The target is the ribonuclease P protein component from Pseudomonadota.

Target sequence: MPGPAADAQTGHRPQGFPIRLRLTRAADFEAVFKQGRRSADRLFTVLYRPSGFEHSRLGMTTSAKRLRTAVARNRVRRQVRESFRQGGIRDLGLDIVVLVRETAATATNADIRSSLAGHWRRLQRDMLPQS

Starting nanobody, numbered sequentially along the chain: QVQLVESGGGLVQAGGSLRLSCAASGLTFSKYTMGWFRQAPGKEREFVAAISRRGRTYYADSVKGRFTISRDNSKNTQYLQMNSLKPEDTAVYYCAASKFARPLREGEYGYWGQGTQVTVSS

This is the structural model for those sequences.
């Protein structure tokens, strides 16, 4: 599902989410969908594969079909970006696509944060430890 | 910069042997699973063998019993000993590295070499 990721059109993000950390090309999304590993829970499906860089890149898909309002979509996108920034996965060298499930629209911010943290721990378990 | 450089390819008669090497630089070799893939003309790249950081080995069914993968972390090098070669083994062989613990699919490897040709004549 190559999609209009929320950040595909942006230039600068000086507050810790620069464009190099974003997955923007349709071909890169497709590679993650076809070749990636999968972690799923009630709120999110997280797909991931090696990026070919030392850093990770984040893409996400939301749809009006699953999240009916722009407010709901923007809330979830913000939570995902903040969790990626803070979750200790930026240096794992993964291309990561977060698929937002309909249930995330009514989940609290705390539930969303807890779900994403659990996904990041699972991704880390697949990887060889750094230290 | 991560580099993986294969060597040891060549032309060999059916039933013969070759030993491939892959020297790695720009990564902490002991923290990676190392693998070999191959691609014959007109075919998709396929898994051949992998060796985990602790030395557990995995082989494609088509090469089991004939190929042996190994690694020497002190030399940042992995090896593929190929015995009882058949014309069907003719391919470009690629070294690959992954941070995943058990990467059995091509898409789970993040670093790749340029490949070395192996040609097995009948």
């Amino acid at each position: 599902m190559p999609g209009p990721a929320a950040d595909a059109q942006t230039g600068h993000r000086p507050q810790g989410f620069p464009i190099r950390l974003r997955l923007t090309r349709a071909a890169d999304f497709e590679a993650v969908f076809k070749q990636g590993r999968r972690s799923a829970d009630r709120l999110f499906t997280v797909l991931y594969r090696p990026s070919g860089f030392e850093h990770s890149r984040l893409g996400m898909t939301t749809s009006a079909k699953r999240l009916r309002t722009a407010v709901a979509r923007n809330r979830v996108r913000r939570q995902v970006r903040e969790s990626f920034r803070q979750g200790g996965i930026r240096d794992l060298g993964l291309d990561i696509v977060v698929l937002v499930r309909e249930t995330a629209a009514t989940a609290t911010n705390a539930d969303i944060r807890s779900s994403l943290a659990g996904h990041w721990r699972r991704l880390q378990r697949d990887m060889l430890p750094q230290s | 910069q991560v580099q993986l450089v294969e060597s040891g390819g060549g032309l060999v008669q059916a039933g013969g042997s070759l030993r491939l090497s892959c020297a790695a630089s720009g990564l902490t070799f002991s923290k990676y699973t190392m693998g070999w893939f191959r691609q014959a003309p007109g075919k998709e790249r396929e898994f051949v063998a992998a060796i985990s950081r602790r030395g557990r080995t995995y082989y494609a069914d088509s090469v089991k019993g004939r190929f042996t993968i190994s690694r020497d972390n002190s030399k940042n090098t992995q090896y593929l000993q190929m015995n009882s070669l058949k014309p069907e083994d003719t391919a470009v062989y690629y070294c690959a590295a992954s941070k995943f613990a058990r990467p059995l699919r091509e898409g789970e490897y993040g670093y790749w070499g340029q490949g070395t040709q192996v040609t097995v004549s009948s």

All structures and outcomes here are computed predictions, with no laboratory measurement behind them.

## Candidate 1

The binder's CDR3 loop receives F100N, R102W, P103Q and R105Q. F100 nestles against target R37, Y48, P50, L94, D126 and M127. R102's backbone hydrogen-bonds to target R37, which P103 grazes, and R105 bonds to the target backbone at Q35 and G36. Is this a gain or a loss for binding?

A large predicted loss, with no reliable pose. Removing so well-surrounded a ring may contribute, but no mutation is tested alone.

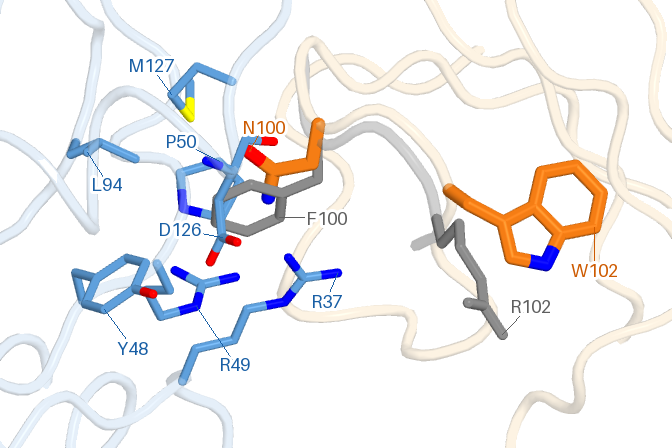
F100N and R102W on the starting pose, with old side chains gray, new ones orange, and target residues including R37, Y48 and M127 blue. The close-ups each come from a single predicted structure, whose polar contacts are dashed; the discussion ignores those that don't recur across predictions.

## Candidate 2

F100Y adds a hydroxyl to that same ring, and G110D charges a CDR3 position that skims target P50 and G52. Keep or toss?

Toss; predicted binding is far worse, and the complex cannot be modelled confidently. Either the hydroxyl or the aspartate may be hard to accommodate.

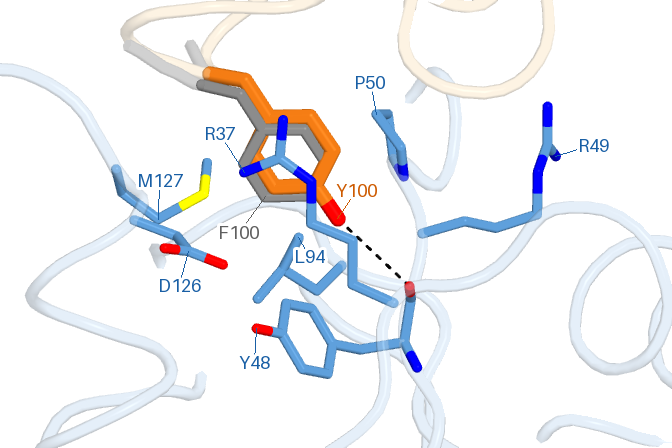
F100Y among target R37, Y48, P50, L94 and M127.

## Candidate 3

Y32V in CDR1 joins R102L, E108D and Y111F in CDR3. Y32 grazes target L128, and Y111 hydrogen-bonds to target E54. Target R37 bonds to R102's backbone and forms a salt bridge with E108, which also rests against it. Could these mutations weaken the interaction?

Unlikely; they are predicted to strengthen it, and this becomes the parent sequence. D108 keeps the salt bridge, L102 keeps the backbone bond, F111 lies against target G52, and V32 has no steady contact. Binder R105 and G107 lose bonds to target G36 and R49, respectively, and R105 nears the like-charged target R37. These contacts do not readily explain the gain.

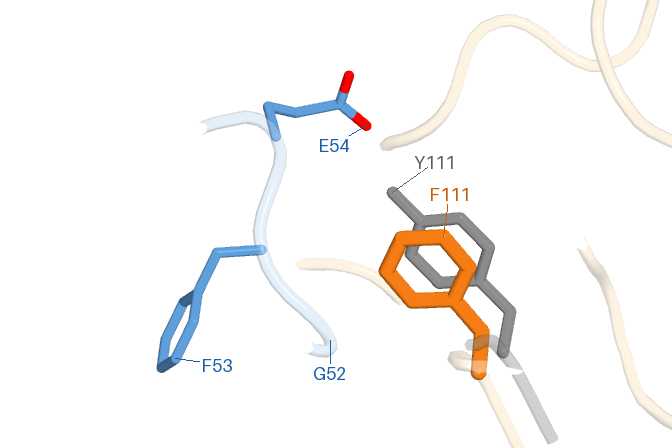
Y111F beside target G52, F53 and E54.

## Candidate 4

K99R and F100Q alter neighbors in CDR3. In the parent sequence, K99 meets target E54 through a salt bridge and a bond to its backbone, and leans on target M127. F100 retains its broad contacts. Would you expect a gain or a loss?

Seemingly neither; predicted binding is about the same, so the parent sequence stays. Q100 still touches target R37, P50 and M127, while R99 pairs backbones with target L128. Binder K31 gains contact with target Q130, and binder A101 bonds to target R37. These additions may offset the missing ring.

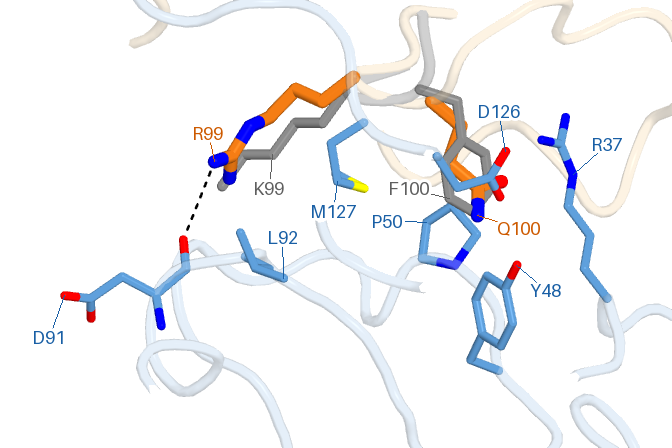
F100Q and K99R with target R37, P50, D91, L92 and M127.

## Candidate 5

R105Q removes a CDR3 positive charge near target R37, and D108S removes the acid bridged to that arginine. Is the pair worth keeping?

No; predicted binding falls sharply, leaving no dependable pose. Losing the salt bridge plausibly outweighs any relief from repulsion, though the effects are not separated.

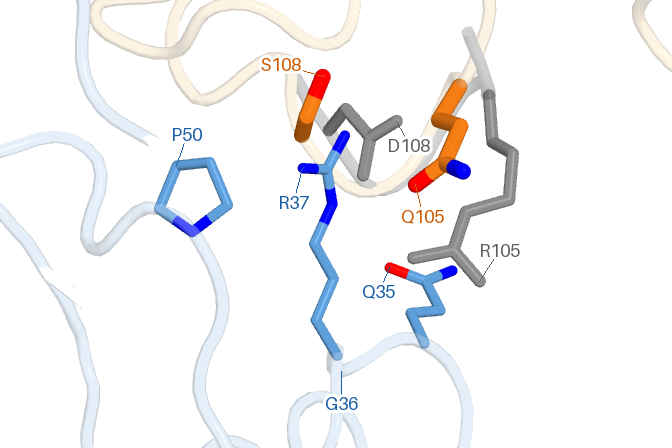
R105Q and D108S on the parent's pose, near target Q35, G36 and R37.

## Candidate 6

K99R now accompanies A101L. K99 engages target E54 and M127, while A101, also in CDR3, pairs backbones with target D126 and touches target L128 and P129. Might binding suffer?

Probably not; it is predicted to improve, making this the parent sequence. R99 hydrogen-bonds to target Q130 and the backbones of target D91, L92 and L128, and rests on L92. L101 keeps its backbone bond and fits against target D126, M127 and L128. Arginine's branched hydrogen-bonding group and leucine's larger nonpolar surface may both help.

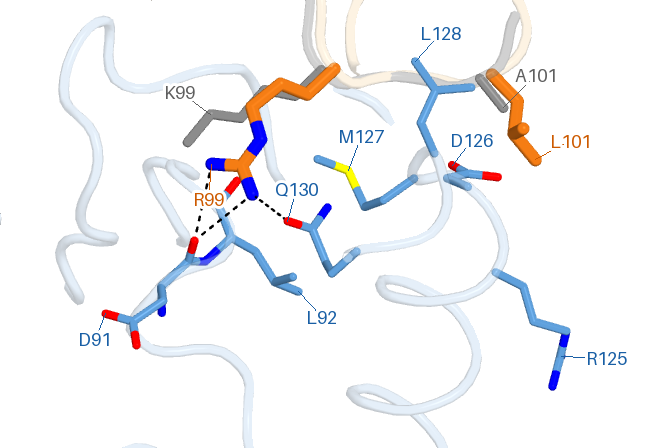
K99R and A101L with target D91, L92, D126, M127, L128 and Q130.

## Candidate 7

G107S, D108Y and G110L enlarge side chains in CDR3. G107 brushes target Q35, R49 and P50, D108 bridges to target R37, and G110 skims target P50 and G52. Does binding gain or lose?

It loses heavily in the prediction, which yields no trustworthy pose. Tyrosine cannot supply the salt bridge, and replacing glycines may also strain the loop.

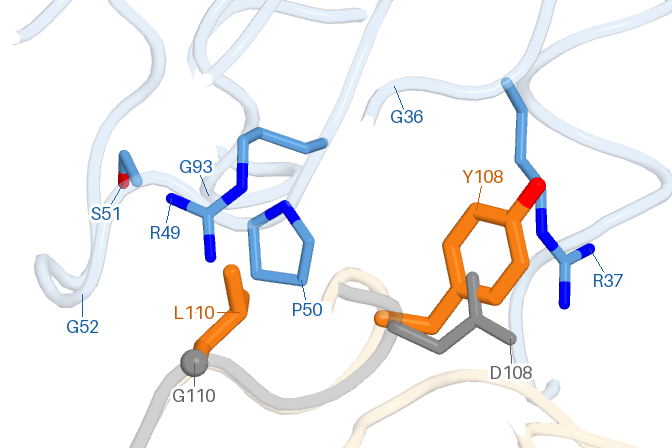
D108Y and G110L on the parent's pose, near target R37, P50 and G52.

## Candidate 8

CDR3 takes F100V, L101A, G107R and Y109F. F100 occupies the patch around target Y48 and L94, and L101 lies along target D126 to L128. G107 and Y109 both lightly touch target R49 and P50. Keep them or discard them?

Discard them; modelled binding is much worse and the pose is uncertain. Smaller residues at 100 and 101 probably sacrifice packing, while R107 could be repelled by target R49.

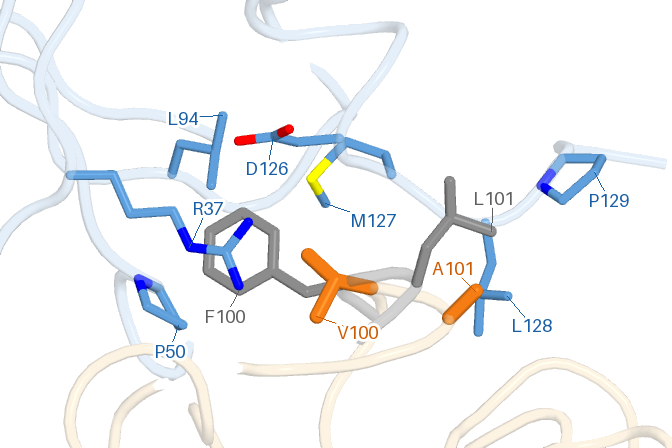
F100V and L101A on the parent's pose, with target P50, L94, D126 and M127.

## Candidate 9

R99M replaces the arginine bonded to target D91, L92, L128 and Q130. L101I reshapes the side chain lying on target D126 to L128. Could this loosen the interaction?

Yes, it is predicted to weaken greatly, and no convincing pose emerges. Methionine cannot reproduce arginine's side-chain hydrogen bonds, and isoleucine's branching near the backbone might disturb the pairing with target D126.

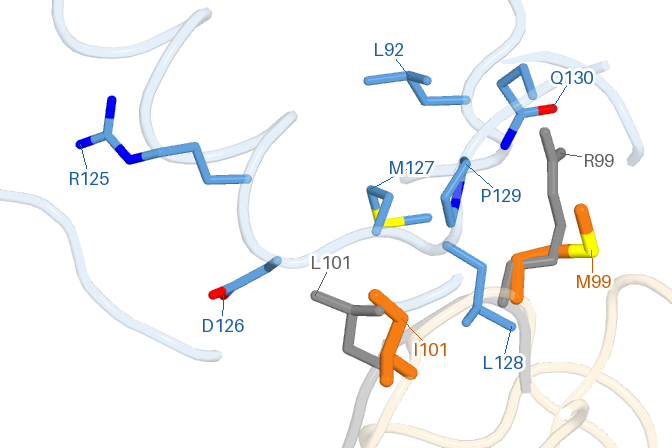
R99M and L101I on the parent's pose, with target L92, D126, L128 and Q130.

## Candidate 10

R105G and Y109A trim CDR3. In the parent sequence, R105 bonds to the backbone of target Q35 and sits near target R37, while Y109 only brushes target R49 and P50. In your view, a gain or a loss?

A steep predicted loss, without a reliable pose. Such modest contacts hardly explain it, so one or both residues may support the loop's shape.

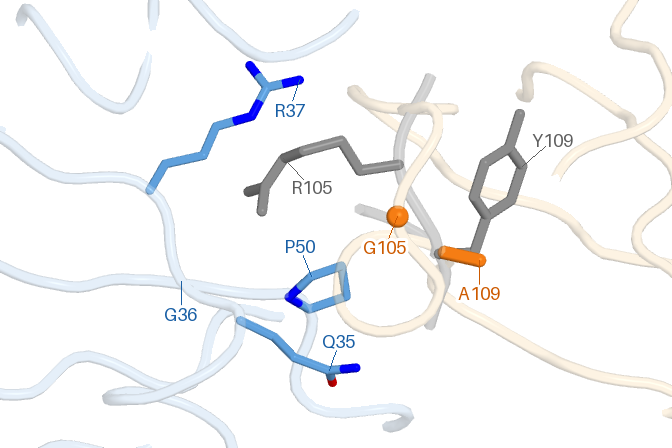
R105G and Y109A on the parent's pose, near target Q35, R37 and P50.

## Candidate 11

D108Q neutralizes the binder's salt-bridge partner for target R37, and G110E puts an acid where glycine skims target P50 and G52. For binding, keep or toss?

Toss; computed binding drops a long way, and the binder's placement is uncertain. An acid at 110 apparently cannot stand in for one at 108, or position 110 may need glycine.

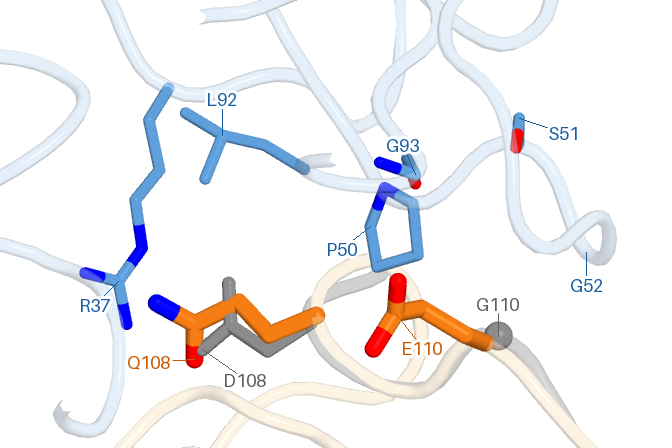
D108Q and G110E on the parent's pose, near target R37, P50 and G52.

## Candidate 12

V32Y and L102R restore starting residues, and L101G removes a side chain. V32 grazes target L128, L101 lies on target D126 to L128, and L102's backbone bonds to target R37. Could the interaction weaken?

Unlikely; it is predicted to strengthen, and this becomes the parent sequence. Y32 hydrogen-bonds to target E54, while G101 and R102 preserve the backbone bonds to target D126 and R37. In CDR2, S52 and R54 settle against target P129, although binder R99 loses its bonds to target L92 and L128. The new CDR1 and CDR2 contacts may more than repay the lost leucine packing.

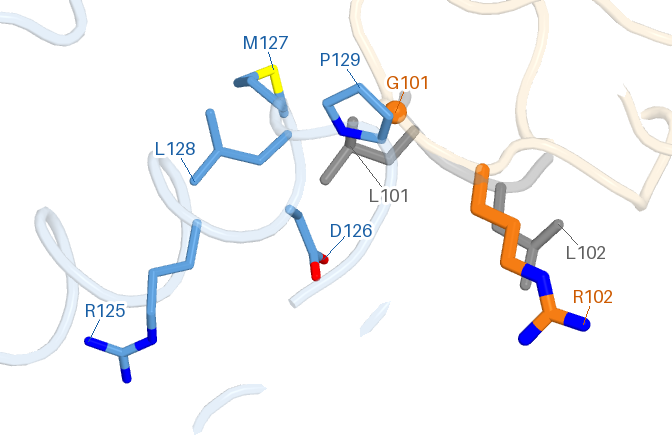
L101G and L102R beside target D126, M127, L128 and P129.

## Candidate 13

S52I enlarges the CDR2 residue resting on target P129. R99K replaces the arginine that bonds to the backbone of target D91 and touches target L92. Is that a gain or a loss?

A predicted loss, so the parent sequence stands. I52 touches target Q130 instead. K99 keeps the D91 bond and bridges to target E54, but gives up the packing on L92. The fit against P129 or L92 may matter more than the added charge pair.

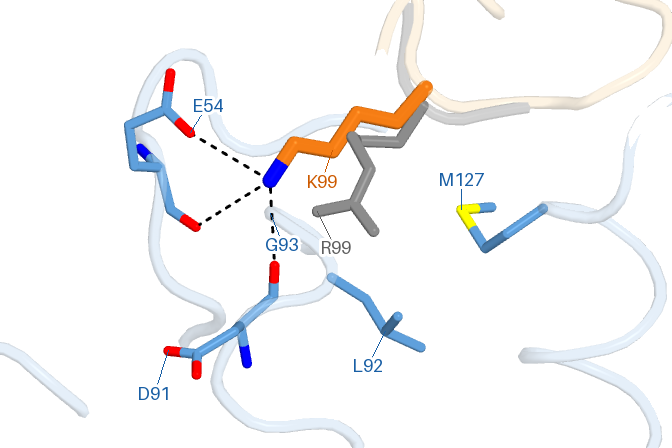
R99K with target E54, D91 and L92.

## Candidate 14

R102Q and P103E make CDR3 more negative. R102's backbone bonds to target R37, which P103 scarcely reaches. Should they stay or go?

Go; predicted binding is far worse. Both new residues bond to target R37 through their backbones, and Q102 touches target Q130, but binder S52 and R99 lose their packing on target P129 and L92. Removing proline's rigidity or changing the charge may unsettle contacts elsewhere.

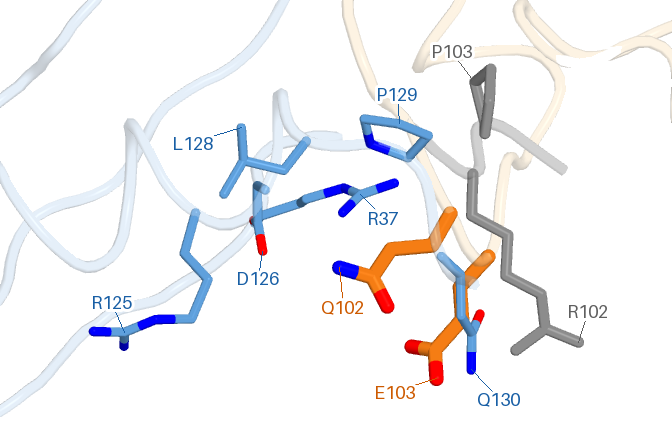
R102Q and P103E with target R37, P129 and Q130.

## Candidate 15

R53I and Y58L in CDR2 accompany G101F and D108Y in CDR3. R53 and G101 bond to the target backbone at M127 and D126, respectively, Y58 grazes target Q130, and D108 bridges to target R37. Might these weaken binding?

Yes, greatly, according to the prediction, and the pose shifts. I53 touches target L128, F101 keeps its backbone bond and meets target M127 and L128, and L58 has no steady partner. Y108 rests on target R37 without a salt bridge. Binder R102 loses its bond to R37, and CDR2 leaves target P129. The added nonpolar contacts seem a poor trade for these losses.

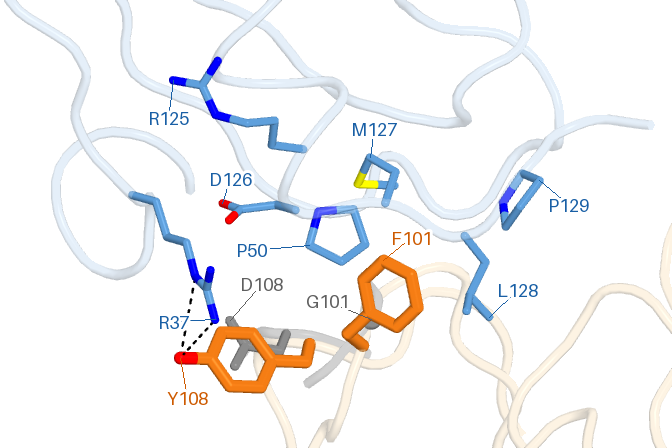
G101F and D108Y with target R37, D126, M127 and L128.

## The resulting design

Candidate 12 is the best overall, with predicted binding far better than the start. It carries K99R, A101G, E108D and Y111F.

Final sequence: QVQLVESGGGLVQAGGSLRLSCAASGLTFSKYTMGWFRQAPGKEREFVAAISRRGRTYYADSVKGRFTISRDNSKNTQYLQMNSLKPEDTAVYYCAASRFGRPLREGDYGFWGQGTQVTVSS

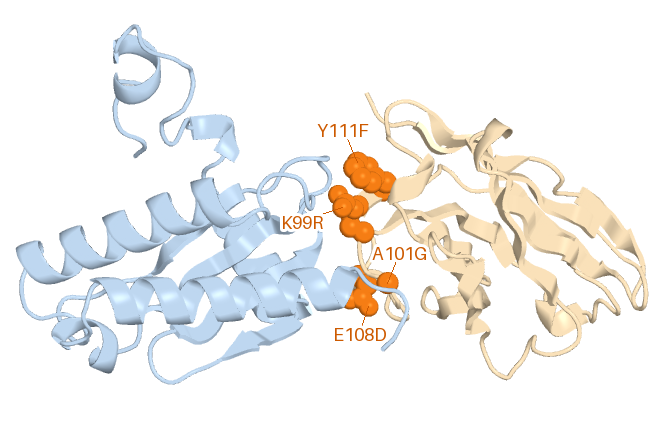
The whole final complex, with the target pale blue, the binder pale orange and side chains that differ from the start as orange spheres.

The predictions favor an interface carried by CDR3. Phenylalanine at binder position 100 covers target R37, Y48, P50, L94, D126 and M127, although glutamine is tolerated alongside K99R. An acid at 108 pairs with target R37, and arginine at 99 reaches target D91 and L92. Positions 101 and 102 bond through their backbones, which allows some variety: glycine, alanine or leucine at 101, and arginine or leucine at 102.

Around this core, the favored design has tyrosine at 32 bonding to target E54 and phenylalanine at 111 against target G52 and F53. In CDR2, the small S52 joins R54 on target P129, while R53 and R56 meet target M127 and Q130.

The predictions disfavor candidates that neutralize binder position 108, put asparagine, tyrosine or valine at 100, give up R99, or replace P103, R105, G107, Y109 or G110, which may shape the loop despite their limited contact. Each of these mutations comes with others, so the warnings apply most firmly to the combinations tried.